Client: How does a nanobody grip a mostly helical surface where small alanines and other nonpolar residues sit among acidic and basic side chains? That is the problem posed by this site on a DUF302 domain-containing protein from Alphaproteobacteria.

The target sequence is: MTKAALQTVAFSESGTAATSFQRALSSTLPVEEIVTRLKDRILAADLWVLHEINPQMLLHRGGYDIGPARQILFFHPRLMSRLLAADSAALLEVPLKFAVIGFREGRTELRWLDPGKAFARYRSPALAALGDELADVCESIVAGLDP

The starting nanobody is: QVQLVESGGGLVQPGGSLRLSCAASGSKFRILVMGWYRQAPGKQRELVAHILLLGTTEYADSVKGRFTISRDNAKNTVYLQMNSLKPEDTAVYYCNEFSGPLTEEALRGGSGYASWGQGTQVTVSS

Structure prediction before any mutation:
């Protein structure tokens, strides 16, 4: 059976200055190293790594060739309990997620949704406070990735 | 350039209490894992306790039930409440910042620590 030719898809460049709801970092480390460090630091932050999604692998199965990409989903039952008690509609917003993309020039980009902004859209002071706390946690997790 | 400053050591009688503090400076972000180690004269440094960013703790068996580690994340400060002190608790107590993988080998061997304080002396004698 002849393998079908893969369709190469180049990653578009996004202007990070235009994104008010995301945080972003750049690194010269490869995607796999950033992912390894992220998982270690998520655990050090007393959080659970719930799932890892590999878009490169999934798109390859679908006939597309892309650069490396990874999504790391994380949260914790204690935080889930607080979130559900504050506003169960916010279940949509979790687990939190880091997205990691490797560009062909050797630049790796890490992005995440700012939980402070995401949770502030709900009309719960307790949820807004949790969002601000989680924003600080995310910043602390990423602060040591590429010293 | 994280700097760690311990305080709160001193001389205390057996059964007494002390509260150690360790303030971290030089980082605008929360330190993920902080801990206390101690070293008695002629002995190897040993882990006393550590605490993860959101509060999960571990203690050495020799201090469980007597010592309590806590942290104030806004101040990047870790505390050690030491109750029911015994002469064998006499040591220099060091706080540290740990940045390695959370394995027993790395935590006990110190291969993952990034910064250490200068230490504070705790002496328990009558």
């Amino acid at each position: 059976m002849t393998k079908a030719a893969l369709q190469t898809v180049a990653f578009s460049e996004s202007g990070t200055a235009a994104t008010s709801f995301q945080r972003a970092l750049s690194s010269t480390l490869p995607v796999e190293e950033i992912v390894t460090r992220l998982k270690d630091r998520i655990l050090a932050a007393d959080l659970w790594v719930l799932h890892e999604i590999n878009p490169q692998m999934l798109l390859h199965r679908g006939g597309y060739d892309i650069g490396p990409a990874r999504q790391i989903l994380f949260f914790h039952p204690r935080l889930m309990s607080r979130l559900l008690a504050a506003d169960s509609a916010a279940l949509l917003e979790v687990p939190l997620k880091f997205a990691v993309i490797g560009f062909r020039e050797g630049r790796t980009e890490l992005r995440w949704l700012d939980p402070g902004k995401a949770f502030a859209r709900y009309r719960s002071p307790a949820l807004a406070a949790l969002g601000d706390e989680l924003a600080d946690v995310c910043e602390s997790i990423v602060a040591g990735l590429d010293p | 350039q994280v700097q760690l400053v311990e305080s709160g050591g001193g001389l205390v009688q057996p059964g007494g209490s002390l509260r150690l503090s360790c303030a971290a400076s030089g980082s605008k972000f929360r330190i993920l894992v902080m801990g206390w180690y101690r070293q008695a004269p002629g002995k190897q440094r040993e882990l006393v306790a550590h605490i993860l960013l959101l509060g999960t703790t571990e203690y050495a068996d020799s201090v469980k039930g007597r010592f309590t580690i806590s942290r104030d994340n806004a101040k990047n400060t870790v505390y050690l409440q030491m109750n029911s002190l015994k002469p064998e608790d006499t040591a220099v107590y060091y706080c540290n910042e740990f940045s390695g993988p959370l394995t027993e080998e790395a935590l006990r061997g110190g291969s993952g620590y990034a910064s250490w304080g200068q230490g504070t002396q705790v002496t328990v004698s009558s």

Consultant: It has to cover nonpolar surface while accommodating the charges around it. All structures and outcomes here come from computation, not from experiment. Numbering runs sequentially along each chain, without an antibody scheme.

In the starting model, the binder's CDR1 reaches the target's R41, A44 and the helix around S140. CDR2 lies against target A45, D46 and V137, while CDR3 touches target L43 and A44.

Client: The first candidate is L52M, in the binder's CDR2. How does it fare?

Consultant: It ranks far worse than the starting design. Binder L52 rests against target D46, and with methionine there the complex cannot be modelled reliably. Both side chains are nonpolar, so the longer, more flexible shape may be the trouble. The starting design stays.

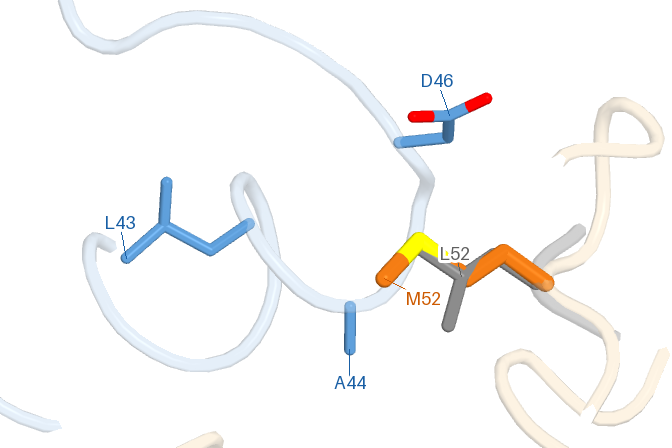
L52M beside target L43, A44 and D46, with the old side chain gray, the new one orange and target residues blue. Only one of the repeated predictions is pictured each time, with dashes for its possible hydrogen bonds; the discussion ignores those that don't recur across predictions.

Client: What about T103I, in CDR3?

Consultant: This candidate is predicted to bind much more tightly. The threonine has no consistent contact with the target, whereas isoleucine lies against target A44 and forms a backbone hydrogen bond to target D40. Binder G100 also gains a backbone hydrogen bond to target R41, binder P101 meets target R37, and binder L32 reaches target A45.

Alanine's small side chain leaves room for a larger nonpolar partner, and filling that room probably seats the loop along the helix. T103I is carried forward in the best design so far.

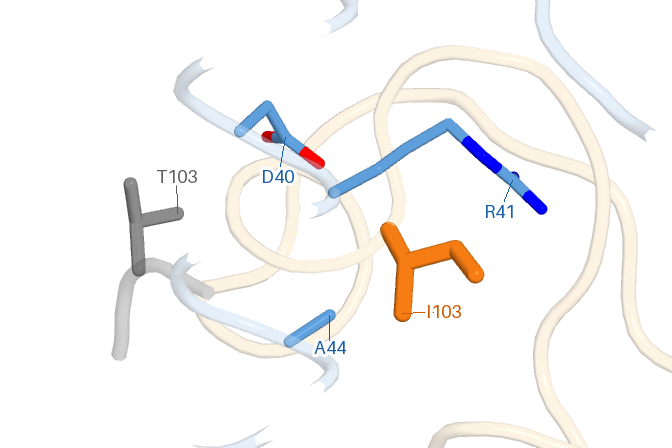
T103I near target D40, R41 and A44, with the old binder laid onto the new pose.

Client: And L54I, in CDR2?

Consultant: It ranks far worse. In the best design so far, binder L54 touches target D46, L47 and L79 and makes a backbone hydrogen bond to target R78. With isoleucine, no dependable binding arrangement emerges. Isoleucine branches right next to the backbone, which may crowd this spot or distort the loop. Leucine stays.

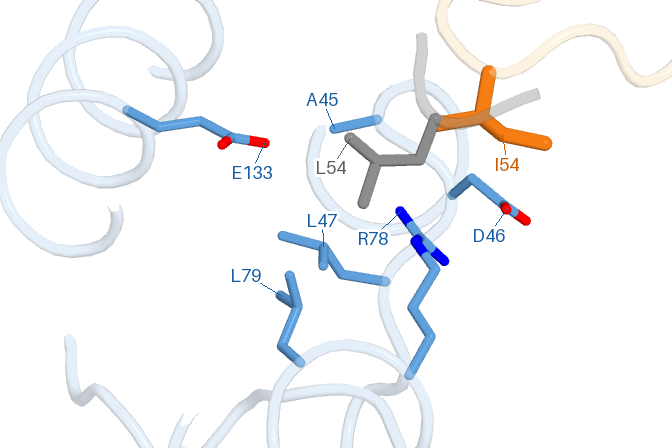
L54I with target D46, L47, R78 and L79.

Client: What happens with P101V/L102G/I103V, all in CDR3?

Consultant: Together they are expected to hurt badly. Binder V101 still meets target R37, and V103 still meets target A44 but lacks the backbone hydrogen bond to target D40. Binder L102 lies along target R37 and D40, whereas glycine only grazes D40. Binder G100 loses its bond to target R41, and binder E104 loses packing against target D40 and A44.

Less side-chain bulk and the loss of a rigid proline plausibly loosen the loop, but no single substitution can be blamed. None is kept.

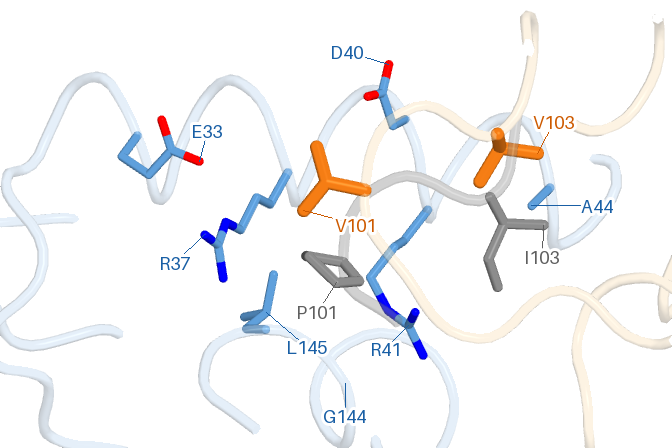
P101V/I103V near target R37, D40, R41 and A44.

Client: What does P101F do?

Consultant: Predicted binding is much weaker. Phenylalanine touches target R37 just as proline does, but binder L102 loses its packing against target R37 and D40, and binder E104 loses its packing against D40. Proline restricts the backbone, so its job may be to position its neighbors. It remains in place.

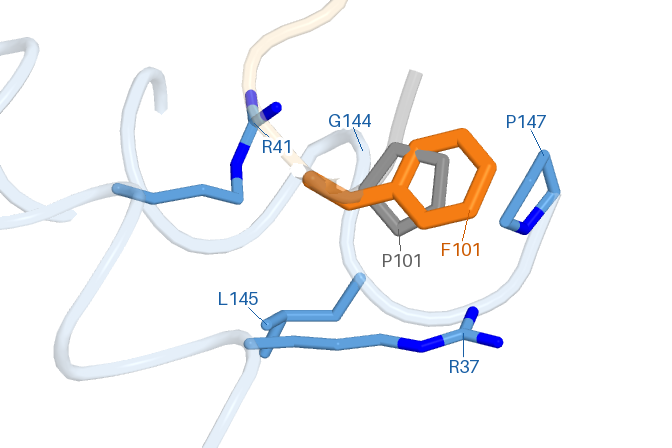
P101F with target R37, R41 and L145.

Client: How about L54I/T56I/G100L, spanning CDR2 and CDR3?

Consultant: That combination ranks far worse and is dropped. The model offers no trustworthy placement for it. Beforehand, binder L54 sits by target D46, L47 and L79, binder T56 hydrogen-bonds to target D46, and binder G100 bonds through the backbone to target R41. Isoleucine lacks threonine's hydroxyl, and leucine adds bulk where glycine has none. However, L54I does severe damage alone, so this says little about the other substitutions.

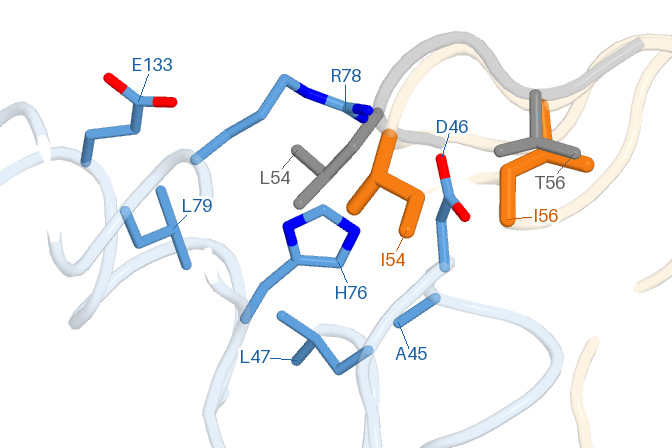
L54I/T56I near target D46, L47, R78 and L79, with the variant laid onto the earlier design's pose.

Client: What is the prediction for I103E?

Consultant: It is expected to hurt greatly. Isoleucine's contact with target A44 and its backbone bond to target D40 disappear, and glutamate finds no lasting partner. Binder G100 and P101 lose their hold on target R41 and R37, and binder L54 parts from target L47. A negative charge is probably a poor match for an alanine next to an aspartate. Isoleucine stays.

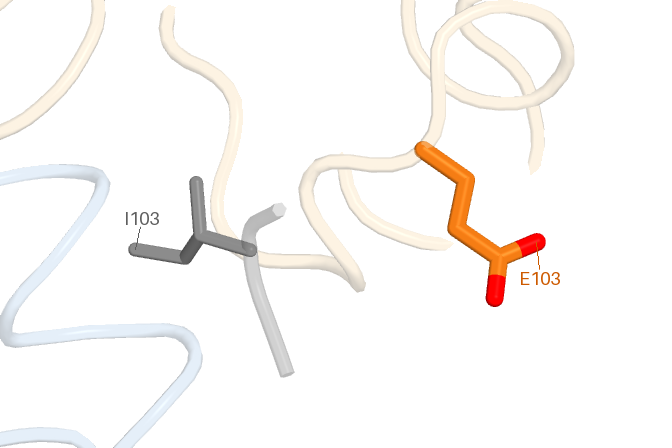
I103E, with the old binder laid onto the new pose and no target residue close enough to be drawn.

Client: And I103L?

Consultant: This one ranks worse. Leucine keeps both the backbone bond to target D40 and the contact with target A44, so its own contacts do not explain the result. Elsewhere, binder R30 gains packing against target D136, but binder L32, L54 and E104 lose touch with target S140, L47 and L43, respectively. The different branching may shift how the whole binder sits. The best design so far keeps I103.

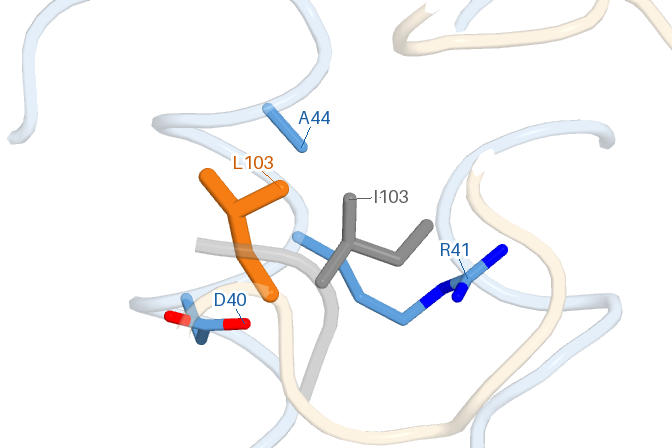
I103L beside target D40, R41 and A44.

Client: How does L102N compare?

Consultant: It is predicted to bind more weakly. Binder L102 lies against target R37 and D40, but asparagine only brushes them. Binder E104 loses contact with target L43 and A44 and ends up near the like charge of target D40, while binder E105 loses a backbone hydrogen bond to D40. Charged residues have nonpolar carbons too, and leucine probably covers them better than a small amide does. L102 is retained.

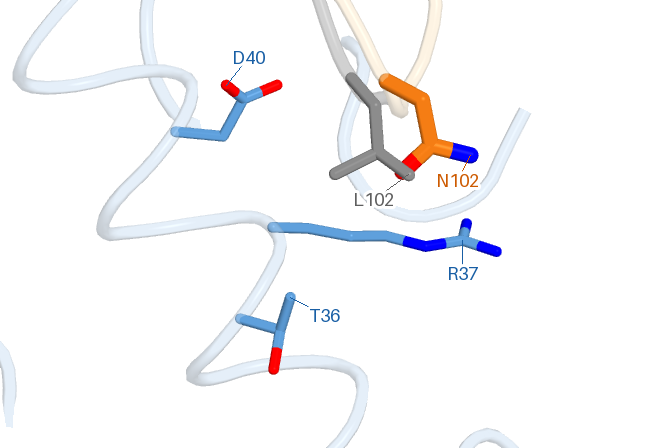
L102N with target T36, R37 and D40.

Client: What about L53D, in CDR2?

Consultant: The ranking falls steeply. Binder L53 contacts target A45 and V137, and the aspartate version yields no credible model of the complex. Neither of those target side chains can compensate for a carboxylate's lost water, which is the likely cost. Leucine stays.

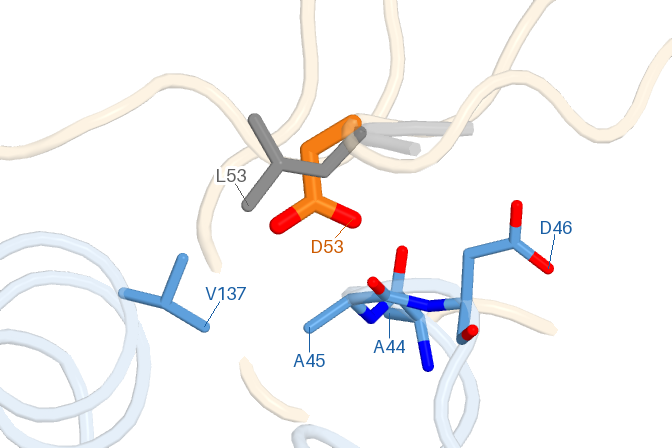
L53D near target A45 and V137, with the variant laid onto the earlier design's pose.

Client: What comes of F29L/T56N/E104Y, with a substitution in each CDR?

Consultant: The set ranks better. Binder F29 touches target E139, S140 and A143, while leucine retains only E139. Binder N56 keeps the backbone hydrogen bond to target D46, with packing replacing threonine's other hydrogen bond. Binder Y104 preserves glutamate's backbone bond to target D40 and its contacts with D40, L43 and A44. Binder L54 also gains a backbone-to-backbone hydrogen bond with target A45.

Replacing a negative charge near target D40 with an aromatic ring could be favorable, but the substitutions arrive together and none can take the credit. All of them enter the best design so far.

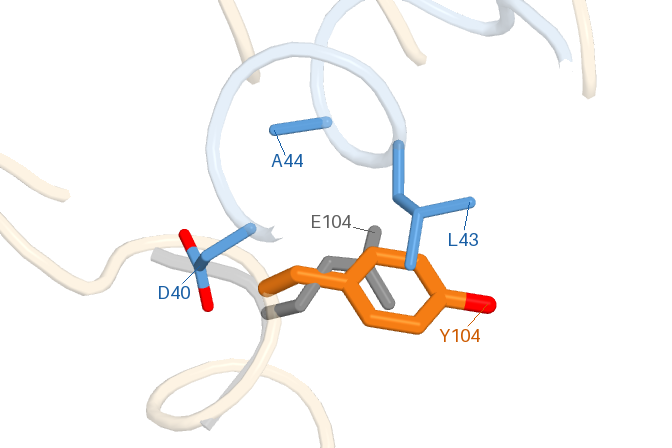
E104Y against target D40, L43 and A44.

Client: And L32F, in CDR1?

Consultant: It is expected to hurt severely. Binder L32 fits among target R41, A44, A45 and S140, bridging two helices. With phenylalanine, the binder's position becomes uncertain. The rigid ring is probably too bulky for that space, so L32 is kept.

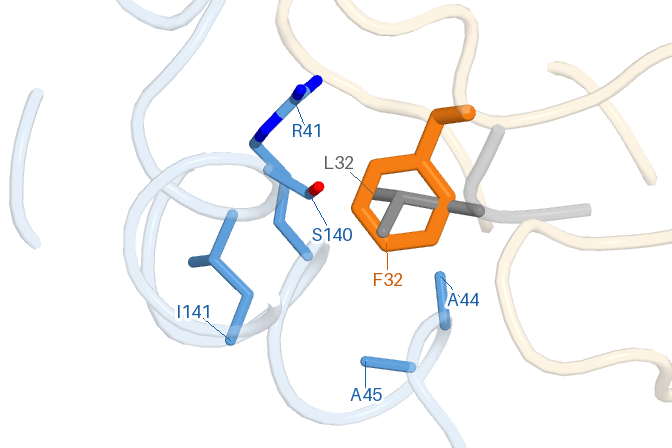
L32F among target R41, A44, A45 and S140.

Client: What does L54M do?

Consultant: It ranks about the same. Like leucine, methionine hydrogen-bonds through the backbone to target A45 and R78 and touches target D46 and L47. It adds packing against target A45 and L79, while binder G55 loses a backbone bond to D46. Methionine and leucine are both nonpolar and unbranched next to the backbone, which may be why they are tolerated where isoleucine is not. With no clear gain, L54 stays.

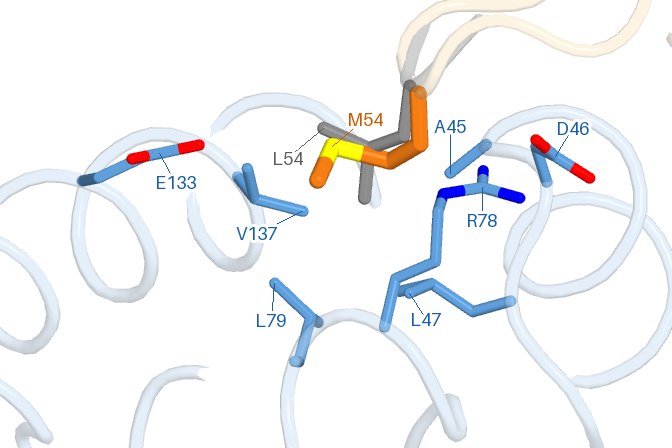
L54M with target A45, D46, L47, R78 and L79.

Client: And L54D?

Consultant: That candidate ranks far worse. Leucine lies against target D46 and L47, with backbone bonds to target A45 and R78, but no reliable complex is predicted with aspartate. Although R78 is positive, the new charge would also sit by the negative D46 and the nonpolar L47. This position seems to need both the right shape and nonpolar character, and leucine remains.

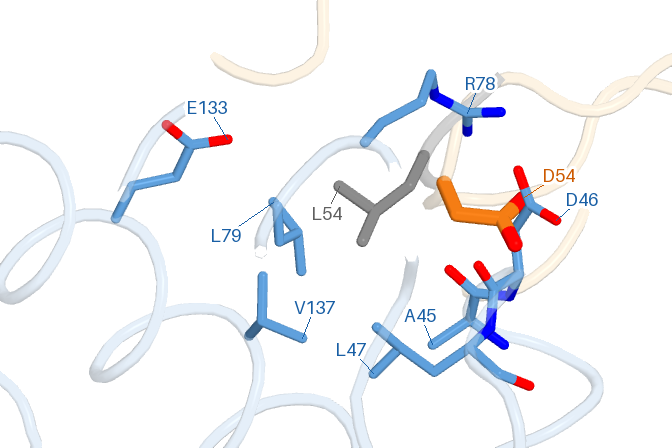
L54D near target D46, L47 and R78, with the variant laid onto the earlier design's pose.

Client: How does R30Y, in CDR1, turn out?

Consultant: It is predicted to bind more tightly. Binder R30 forms a salt bridge with target D136 and a backbone hydrogen bond to target S140. Tyrosine gives up the salt bridge, keeps the backbone bond, and rests against target D136 and V137. Binder L29 gains contact with target S140 and binder L54 with target L79, though binder L32 loses target A45. A salt bridge competes with water, so covering the helix with a ring may be worth more here. R30Y is carried forward.

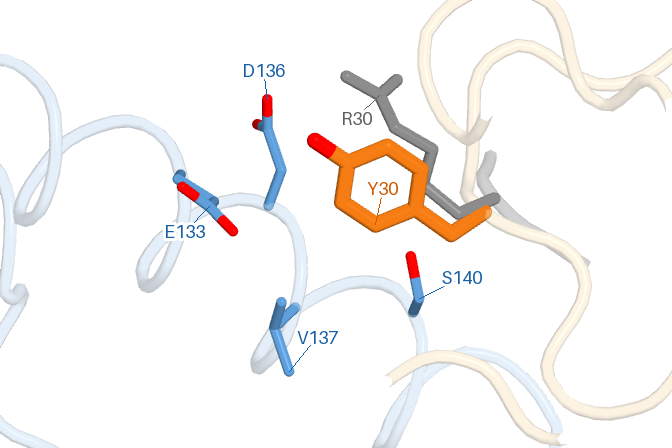
R30Y beside target D136, V137 and S140.

Client: Which design is best overall?

Consultant: The one carrying F29L/R30Y/T56N/T103I/E104Y. It ranks far better than the start, and its interface is predicted with confidence.

Its sequence is: QVQLVESGGGLVQPGGSLRLSCAASGSKLYILVMGWYRQAPGKQRELVAHILLLGNTEYADSVKGRFTISRDNAKNTVYLQMNSLKPEDTAVYYCNEFSGPLIYEALRGGSGYASWGQGTQVTVSS

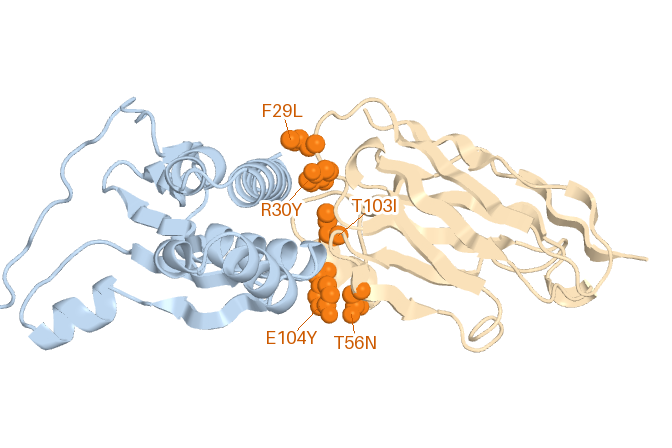
The whole final complex, with the target pale blue, the binder pale orange and side chains that differ from the start as orange spheres.

Client: So what does this target want from a binder?

Consultant: The predictions favor well-fitted nonpolar side chains around target A44, A45 and V137, supported by backbone hydrogen bonds to target D40, R41, A45, D46, R78 and S140.

In the binder's CDR3, they favor isoleucine at 103 against target A44, with P101 and L102 along target R37. In CDR2, they favor leucine at 52 and 53, and leucine or methionine at 54 by target L47 and L79. In CDR1, they favor leucine at 32 between the helices and tyrosine at 30 over target D136 and V137. Binder L29, N56 and Y104 are supported only as a group.

They argue against acidic side chains at binder 53, 54 and 103, a small polar one at 102, and phenylalanine at 32 or 101. Even conservative swaps such as L52M, L54I and I103L are expected to hurt, so shape needs as much attention as nonpolar character.